Recognition of HutX by a helical minibinder

A surface that mixes charged and nonpolar groups poses a double problem: a binder must cover the greasy patches while replacing the water it strips from polar atoms. This site on HutX, a cytosolic heme utilization carrier protein from Chrysiogenaceae, set hydrophobic strands and an aromatic loop among arginines, glutamates and a lysine.

Target sequence: MTSVPETLQDEIRAIVEKNPSIMLSQLAREHGLEEGQIMPLLSPDMAVAVPADHFMDLWKEISQWKRITFIVVNEGMVVEVKGTLPQGSSGHGMFNLHEADNPLGGHIFIGKLGSIWLLSKPHFGVESHSVHFFTRENKPMFAVYVGRDPETRQLLEEVKNHFLTLKAKYGDHS

Starting minibinder, 76 residues: GFDDEQERLFAEASGDAELAREFREAFKGVEDPDSADALLEFAVQQGIVRSGKGDFSAINVAALNRLQALMSRHFN

Co-folded model of the target and the binder:
Amino acid sequence: MTSVPETLQDEIRAIVEKNPSIMLSQLAREHGLEEGQIMPLLSPDMAVAVPADHFMDLWKEISQWKRITFIVVNEGMVVEVKGTLPQGSSGHGMFNLHEADNPLGGHIFIGKLGSIWLLSKPHFGVESHSVHFFTRENKPMFAVYVGRDPETRQLLEEVKNHFLTLKAKYGDHS
Amino acid sequence: GFDDEQERLFAEASGDAELAREFREAFKGVEDPDSADALLEFAVQQGIVRSGKGDFSAINVAALNRLQALMSRHFN
Repeated sequence: MTSVPETLQDEIRAIVEKNPSIMLSQLAREHGLEEGQIMPLLSPDMAVAVPADHFMDLWKEISQWKRITFIVVNEGMVVEVKGTLPQGSSGHGMFNLHEADNPLGGHIFIGKLGSIWLLSKPHFGVESHSVHFFTRENKPMFAVYVGRDPETRQLLEEVKNHFLTLKAKYGDHS
Repeated sequence: GFDDEQERLFAEASGDAELAREFREAFKGVEDPDSADALLEFAVQQGIVRSGKGDFSAINVAALNRLQALMSRHFN
């Protein structure tokens, strides 16, 4: 894996500073990078890394959130599920999502997981907080967004506060 | 939502009125900025650059910027 040249790093940082709502996938594509390579270039206020081997601990915490949006964007689709993040169990490199009465099910191949990022970055100028999961090749796997009230569309304060607590916890890590 | 003026402005920026109509239909009822961002990410991946005559990458950037500005007005 070739590291990102320092001049390109500075260019990307400047672009994001001028437009915090910029779509990170587009920024990566325009510069020949994978989206996961952008995450470390963001300011500590925007993005905080969680060690990949903390996946189980992190999942246990975020599965307590009252409301989230789970989103996958791939070559052929966007899939989103609004609700709660199901609990799961691990075995043999897989994390299996199985919770009665939760419409979100599936299997996550943890062996492919390379990095996890806690991201505070506006979407269309609106405050947003999310947990992003990337492959070892820095490609996006999925994201879990701090939920919003269906009527007011405001971030749920309890969930946002827990997210920010996680950012502080992992942000003190160097 | 995406209204008549927003569709017209996006059609002008993209040079593609059918694309603008398709985007309006796709964004119909999308009220969550996070969901809207993901849909736009997907749309960019599917190529706002659709012309077989040439690469609309510069036009796509202008169209994308215009759409982001329109959506920002909508959510704020």

Nothing was tested at the bench; all structures and effects on binding were computed.

At the start, binder helix 3 lay across target strand residues I71, V73 and V78, while helices 3 and 4 both met F124 in a target loop. Each design was made from, and compared with, the best one so far, called the parent.

1. D34L replaced an aspartate early in helix 3 that formed a salt bridge with target R148, hydrogen-bonded to H123 and S128, and lay against Y145. The substitution was predicted to weaken binding greatly, and no reliable complex emerged. Leucine is similar in shape but has neither charge nor hydrogen-bonding atoms in its side chain, so it probably left those polar partners unsatisfied.

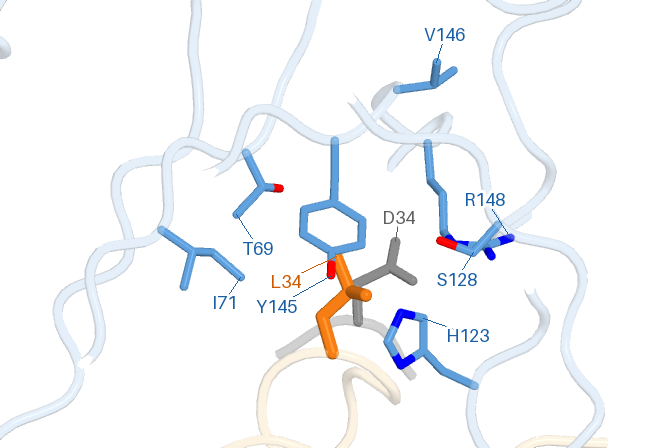
D34L, with the old side chain in gray, the new in orange, and target residues including H123, S128 and R148 in blue. The close-ups each come from a single predicted structure, whose polar contacts are dashed; the discussion ignores those that don't recur across predictions.

2. D37E in helix 3 came with Q68S and S72E in helix 4. All three original residues touched target F124; D37 also met H123, and S72 hydrogen-bonded to the F124 backbone. Predicted binding was essentially unchanged, and the parent stayed. E37 kept the same neighbours, S68 only grazed F124, and E72 gave up the hydrogen bond while reaching target G125. These positions seemed to tolerate some variation among polar side chains.

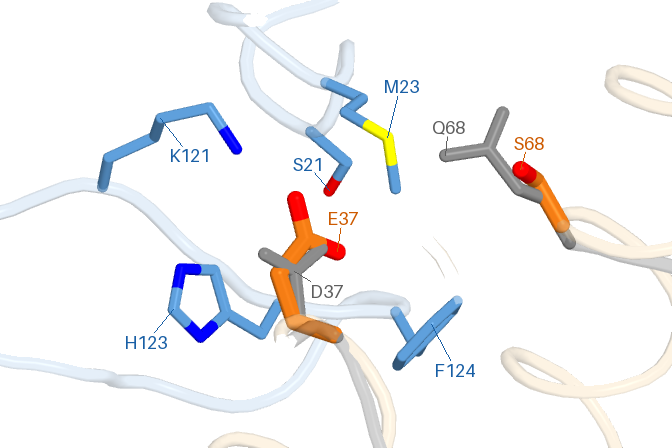
D37E and Q68S beside target M23, H123 and F124.

3. A36V, L40F and E41P altered helix 3, where A36 touched target F124, L40 touched M23 and F124, and E41 touched S25 and V73. The design came out far behind in the prediction and could not be placed with confidence. Proline may have disrupted the helix, or the larger side chains may have crowded F124; their effects were not separated.

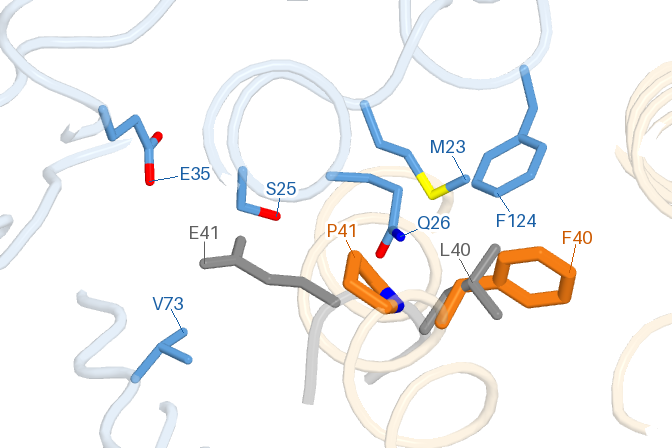
E41P and L40F near target M23, S25, V73 and F124.

4. L64S, Q68L and M71R changed helix 4, where L64 rested on target M23 and Q26, and the other two on F124. Binding was predicted to weaken, and the bound arrangement was uncertain. Making two nonpolar contact residues polar was a plausible cause, though no single substitution could be blamed.

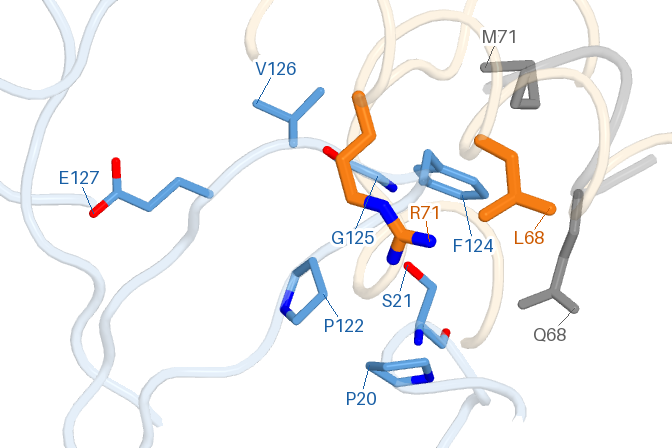
M71R and Q68L, overlaid on the parent's pose, near target P122, F124 and V126.

5. P33K replaced the proline at the head of helix 3, which sat against target V126 and R148. A large loss of binding was predicted, with no dependable docking geometry. Proline suits the first turn of a helix, and lysine probably sacrificed that rigidity while bringing a positive charge near the arginine.

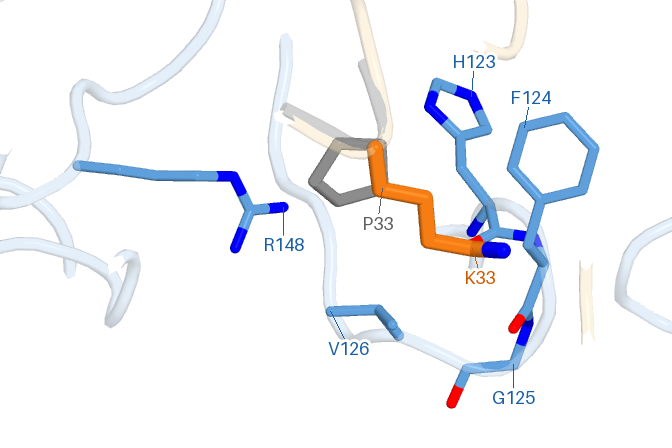
P33K, overlaid on the parent's pose, near target V126 and R148.

6. L40Y put an aromatic ring where a helix 3 leucine touched target M23 and F124. It fell far behind in the prediction, and its contacts could not be assigned. The space may have been too tight for a ring, which would also fit the result with phenylalanine in design 3.

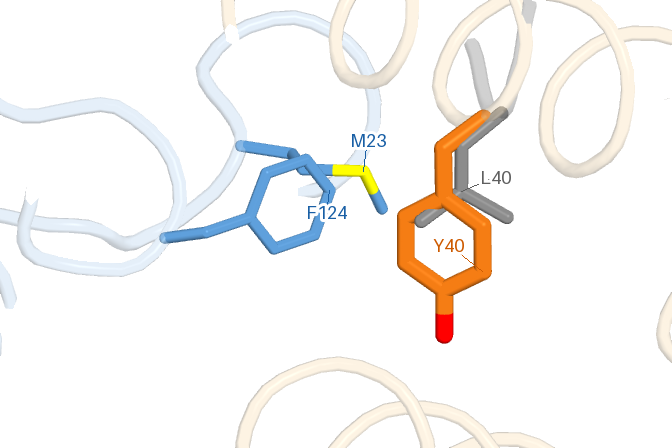
L40Y with target M23 and F124.

7. D37N removed a charge lying against target H123 and F124, while F56M changed a loop residue with no lasting target contact. The pair was predicted to strengthen binding, and this design became the parent. N37 hydrogen-bonded to target H123, the M56 backbone to target R29, and binder E41 to the backbone of target L24 and S25. An amide can donate hydrogen bonds as well as accept them, which may have suited the histidine, although this design alone could not divide the credit.

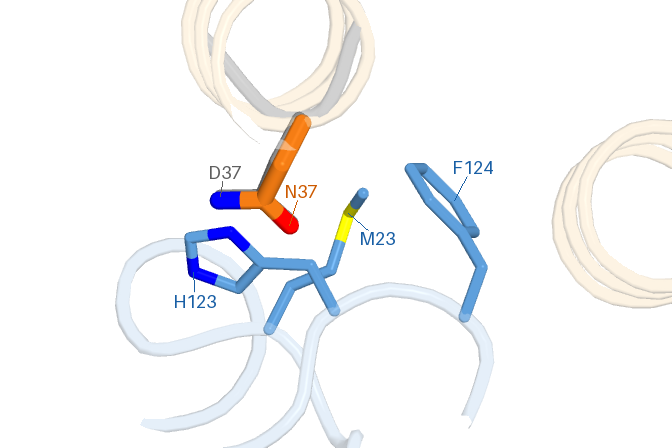
D37N beside target M23, H123 and F124.

8. V44I enlarged a helix 3 residue that now touched target S25 and Q26, and S57E changed a loop residue whose backbone bonded to target R29. The design came out level in the prediction and was not kept. I44 touched target M23 and S25, and E57 retained the backbone bond. The new carboxylate formed no salt bridge, so apparently little had changed chemically.

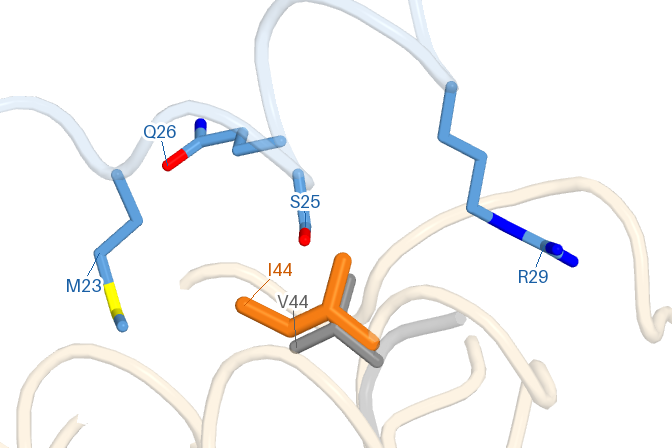
V44I among target M23, S25, Q26 and R29.

9. F75Q removed a ring near the end of helix 4 that leaned on target F124. The substitution was predicted to weaken binding. Q75 met target V126 instead, and binder N37 lost its hydrogen bond to target H123. The contact between the rings had probably helped seat the binder against this whole loop.

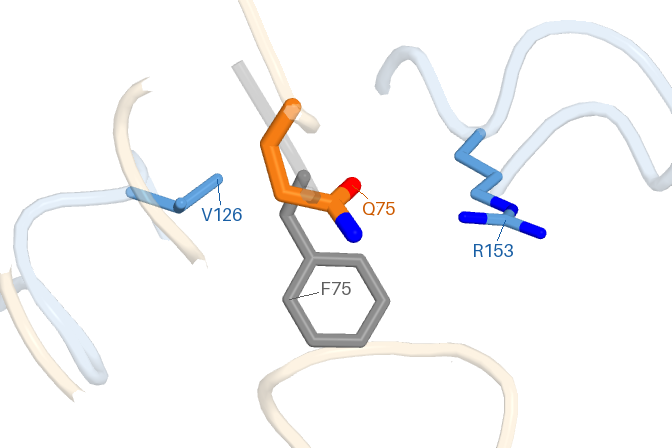
F75Q, with the parent overlaid on the new pose, near target V126 and R153.

10. V44A shortened the side chain facing target S25 and Q26, and F75R replaced the ring on target F124. This design came out behind in the prediction. A44 only brushed target Q26 and R29, and R75 found no stable partner. As in design 9, a polar residue at 75 gave up the aromatic contact, though the smaller alanine may have contributed too.

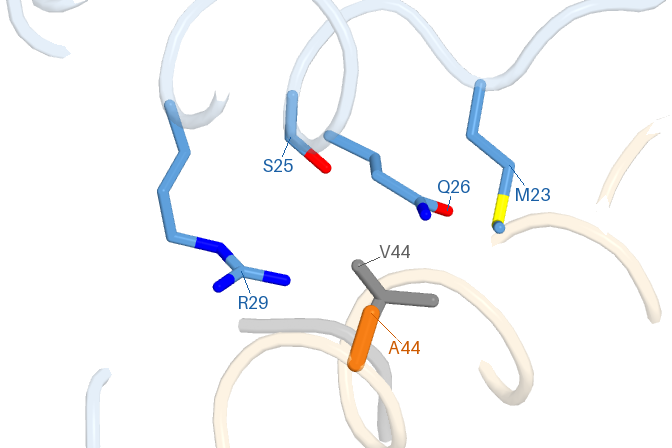
V44A among target M23, S25, Q26 and R29.

11. E41Q neutralized a helix 3 glutamate that hydrogen-bonded to target L24 and S25 but lay near the like charge of target E35. Predicted binding hardly moved, and the parent was retained. Q41 still touched target M23 and S25, without the hydrogen bonds. Relief from repulsion may have offset their loss.

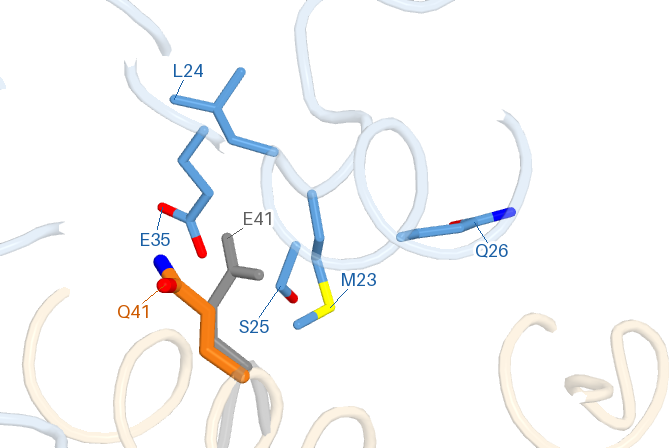
E41Q near target L24, S25 and E35.

12. D34Y replaced the aspartate held by target H123, S128 and R148, and I59Y replaced a loop residue lying on target Q26, R29 and E30. Together they were predicted to weaken binding severely, and no trustworthy complex resulted. Loss of the carboxylate and added bulk at separate parts of the interface were both likely causes.

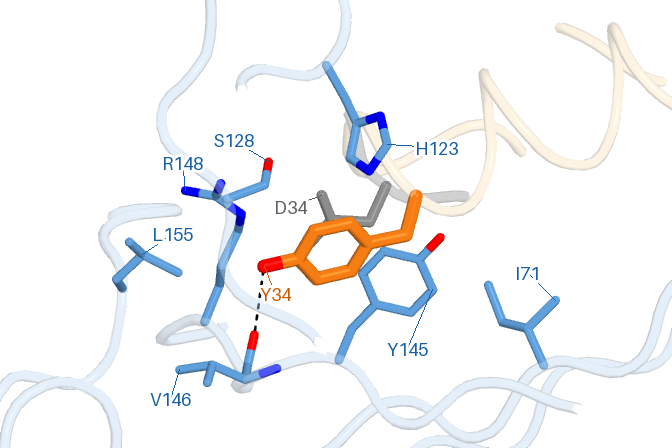
D34Y among target H123, S128, Y145 and R148.

13. D34Y alone changed the same aspartate and left binder I59 intact. It came out behind in the prediction, though by less, suggesting that I59Y had added to the previous loss. Y34 hydrogen-bonded to target T69 and touched Y145, but the links to H123, S128 and R148 were gone. Tyrosine apparently recovered some contact but, like leucine, could not stand in for the carboxylate.

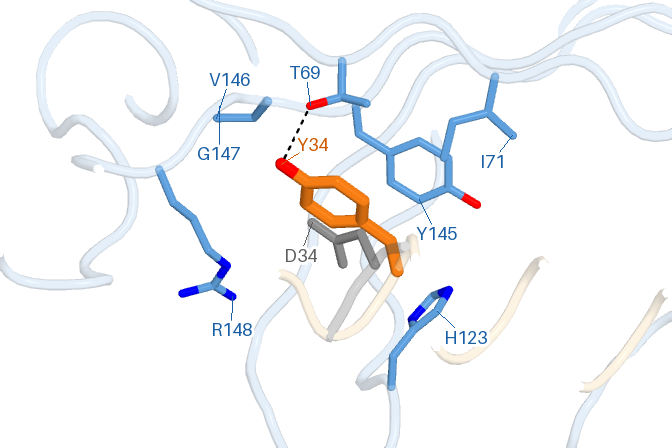
D34Y among target T69, H123, Y145 and R148.

14. D32Y removed a loop aspartate that paired with target K82 and touched R148. It came with A36S, which faced target F124, and A58G, in a loop position without persistent contact. Predicted binding dropped sharply, leaving the binder's placement unresolved. The lost salt bridge, a hydroxyl against a nonpolar ring and a looser loop could each have contributed.

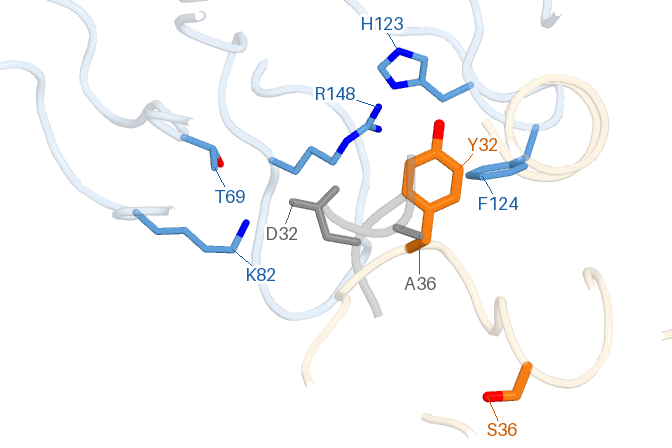
D32Y and A36S, overlaid on the parent's pose, near target K82, F124 and R148.

15. N37D restored the original aspartate where asparagine hydrogen-bonded to target H123, leaving binder M56 in place. The reversal was predicted to weaken binding. D37 still touched target H123 and F124, but the hydrogen bond vanished, as did the bonds that binder E41 had gained in design 7. The amide at 37 thus appeared to contribute in its own right, and it stayed in the parent.

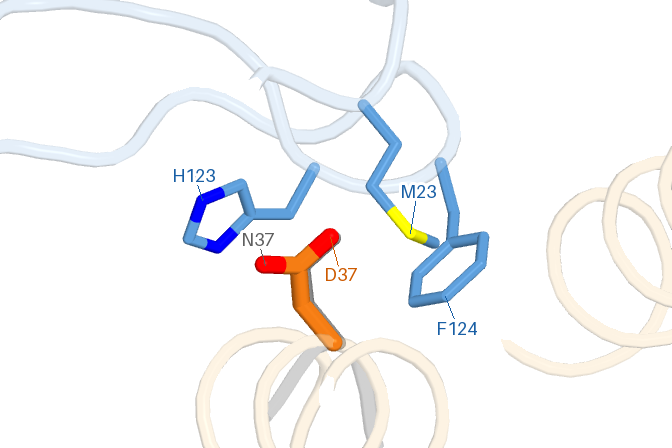
N37D beside target M23, H123 and F124.

16. P33F, S35Y and V44N all lay in helix 3, where P33 touched target V126 and R148, S35 hydrogen-bonded to target E80 and K82, and V44 met target S25 and Q26. The design came out far behind in the prediction, with no credible bound structure. Large rings probably did not fit where compact residues had been, although V44N could not be cleared.

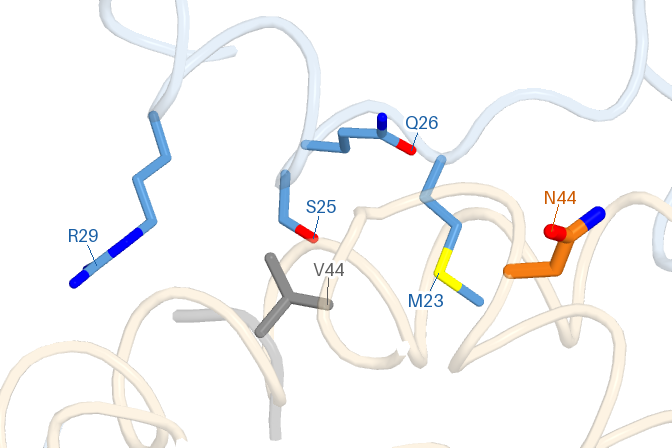
V44N, overlaid on the parent's pose, near target S25, Q26 and R29.

17. E41Q and V44I, at helix 3 positions that touched target S25 and its neighbours, were combined with Q68N, which shortened a helix 4 amide lying on target F124. The combination was predicted to strengthen binding greatly and became the parent. Q41 touched target S25, I44 grazed M23, and N68 stayed on F124. Binder Q45 gained side-chain hydrogen bonds to target R29 and the backbone of N74 and E75, while the backbones of binder residues 45, 56 and 57 released R29. E41Q and V44I had each appeared in a neutral design, so the gain may have come from Q68N or from the substitutions acting together to reseat helix 3.

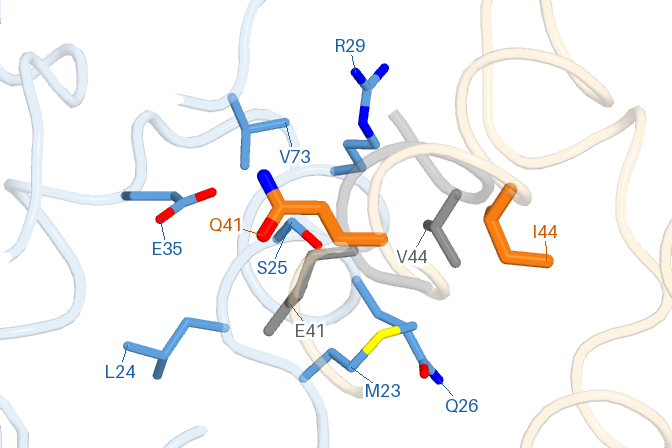
E41Q and V44I near target M23, S25, R29 and E35.

18. Q6L changed a helix 1 residue that had no regular contact with the target. The design came out ahead in the prediction and was kept. L6 likewise stayed off the target; binder S72 gained a hydrogen bond to the backbone of target F124, while binder V61 and L64 lost contacts. Leucine may have stabilized the binder's fold, but the contacts did not clearly explain the result.

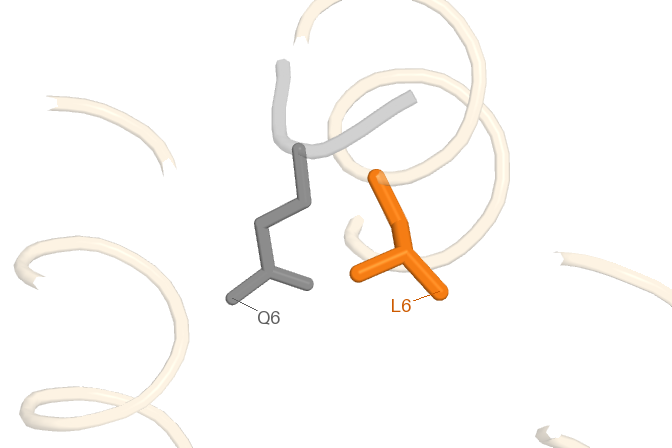
Q6L, with no target residue near enough to be drawn.

Design 18 was the best overall and came out far ahead of the start in the prediction, with a confidently modelled interface. It carried Q6L, D37N, E41Q, V44I, F56M and Q68N.

Final sequence: GFDDELERLFAEASGDAELAREFREAFKGVEDPDSANALLQFAIQQGIVRSGKGDMSAINVAALNRLNALMSRHFN

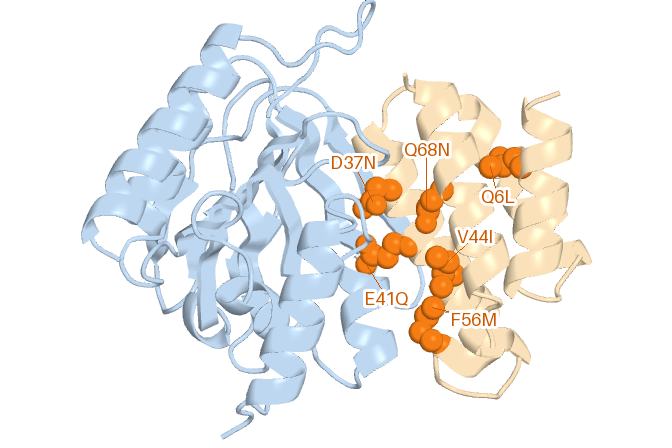
The final complex, with the target in pale blue, the binder in pale orange and the substituted side chains as orange spheres.

The predictions favored a compact, largely polar start to binder helix 3. Aspartate at 34 engaged target H123, S128 and R148, proline at 33 fitted against V126 and R148, and asparagine was preferred to aspartate at 37; single substitutions supported all three. Binder D32 and S35 supplied partners for target K82 and E80, though they were changed only in combinations.

Around target F124, the predictions favored nonpolar side chains, most clearly leucine at binder position 40 and phenylalanine at 75, with A36 and M71 alongside. Binder F42 covered the hydrophobic strands and Q45 bonded to target R29, N74 and E75, but neither was varied. Binder Q41, I44 and N68 were favored as a set, as was leucine at 6, away from the interface. The changes to avoid, on these predictions, were loss of the carboxylate at 34 or the proline at 33, aromatic rings at 40 or around the start of helix 3, polar residues at 75, and probably proline in the middle of helix 3.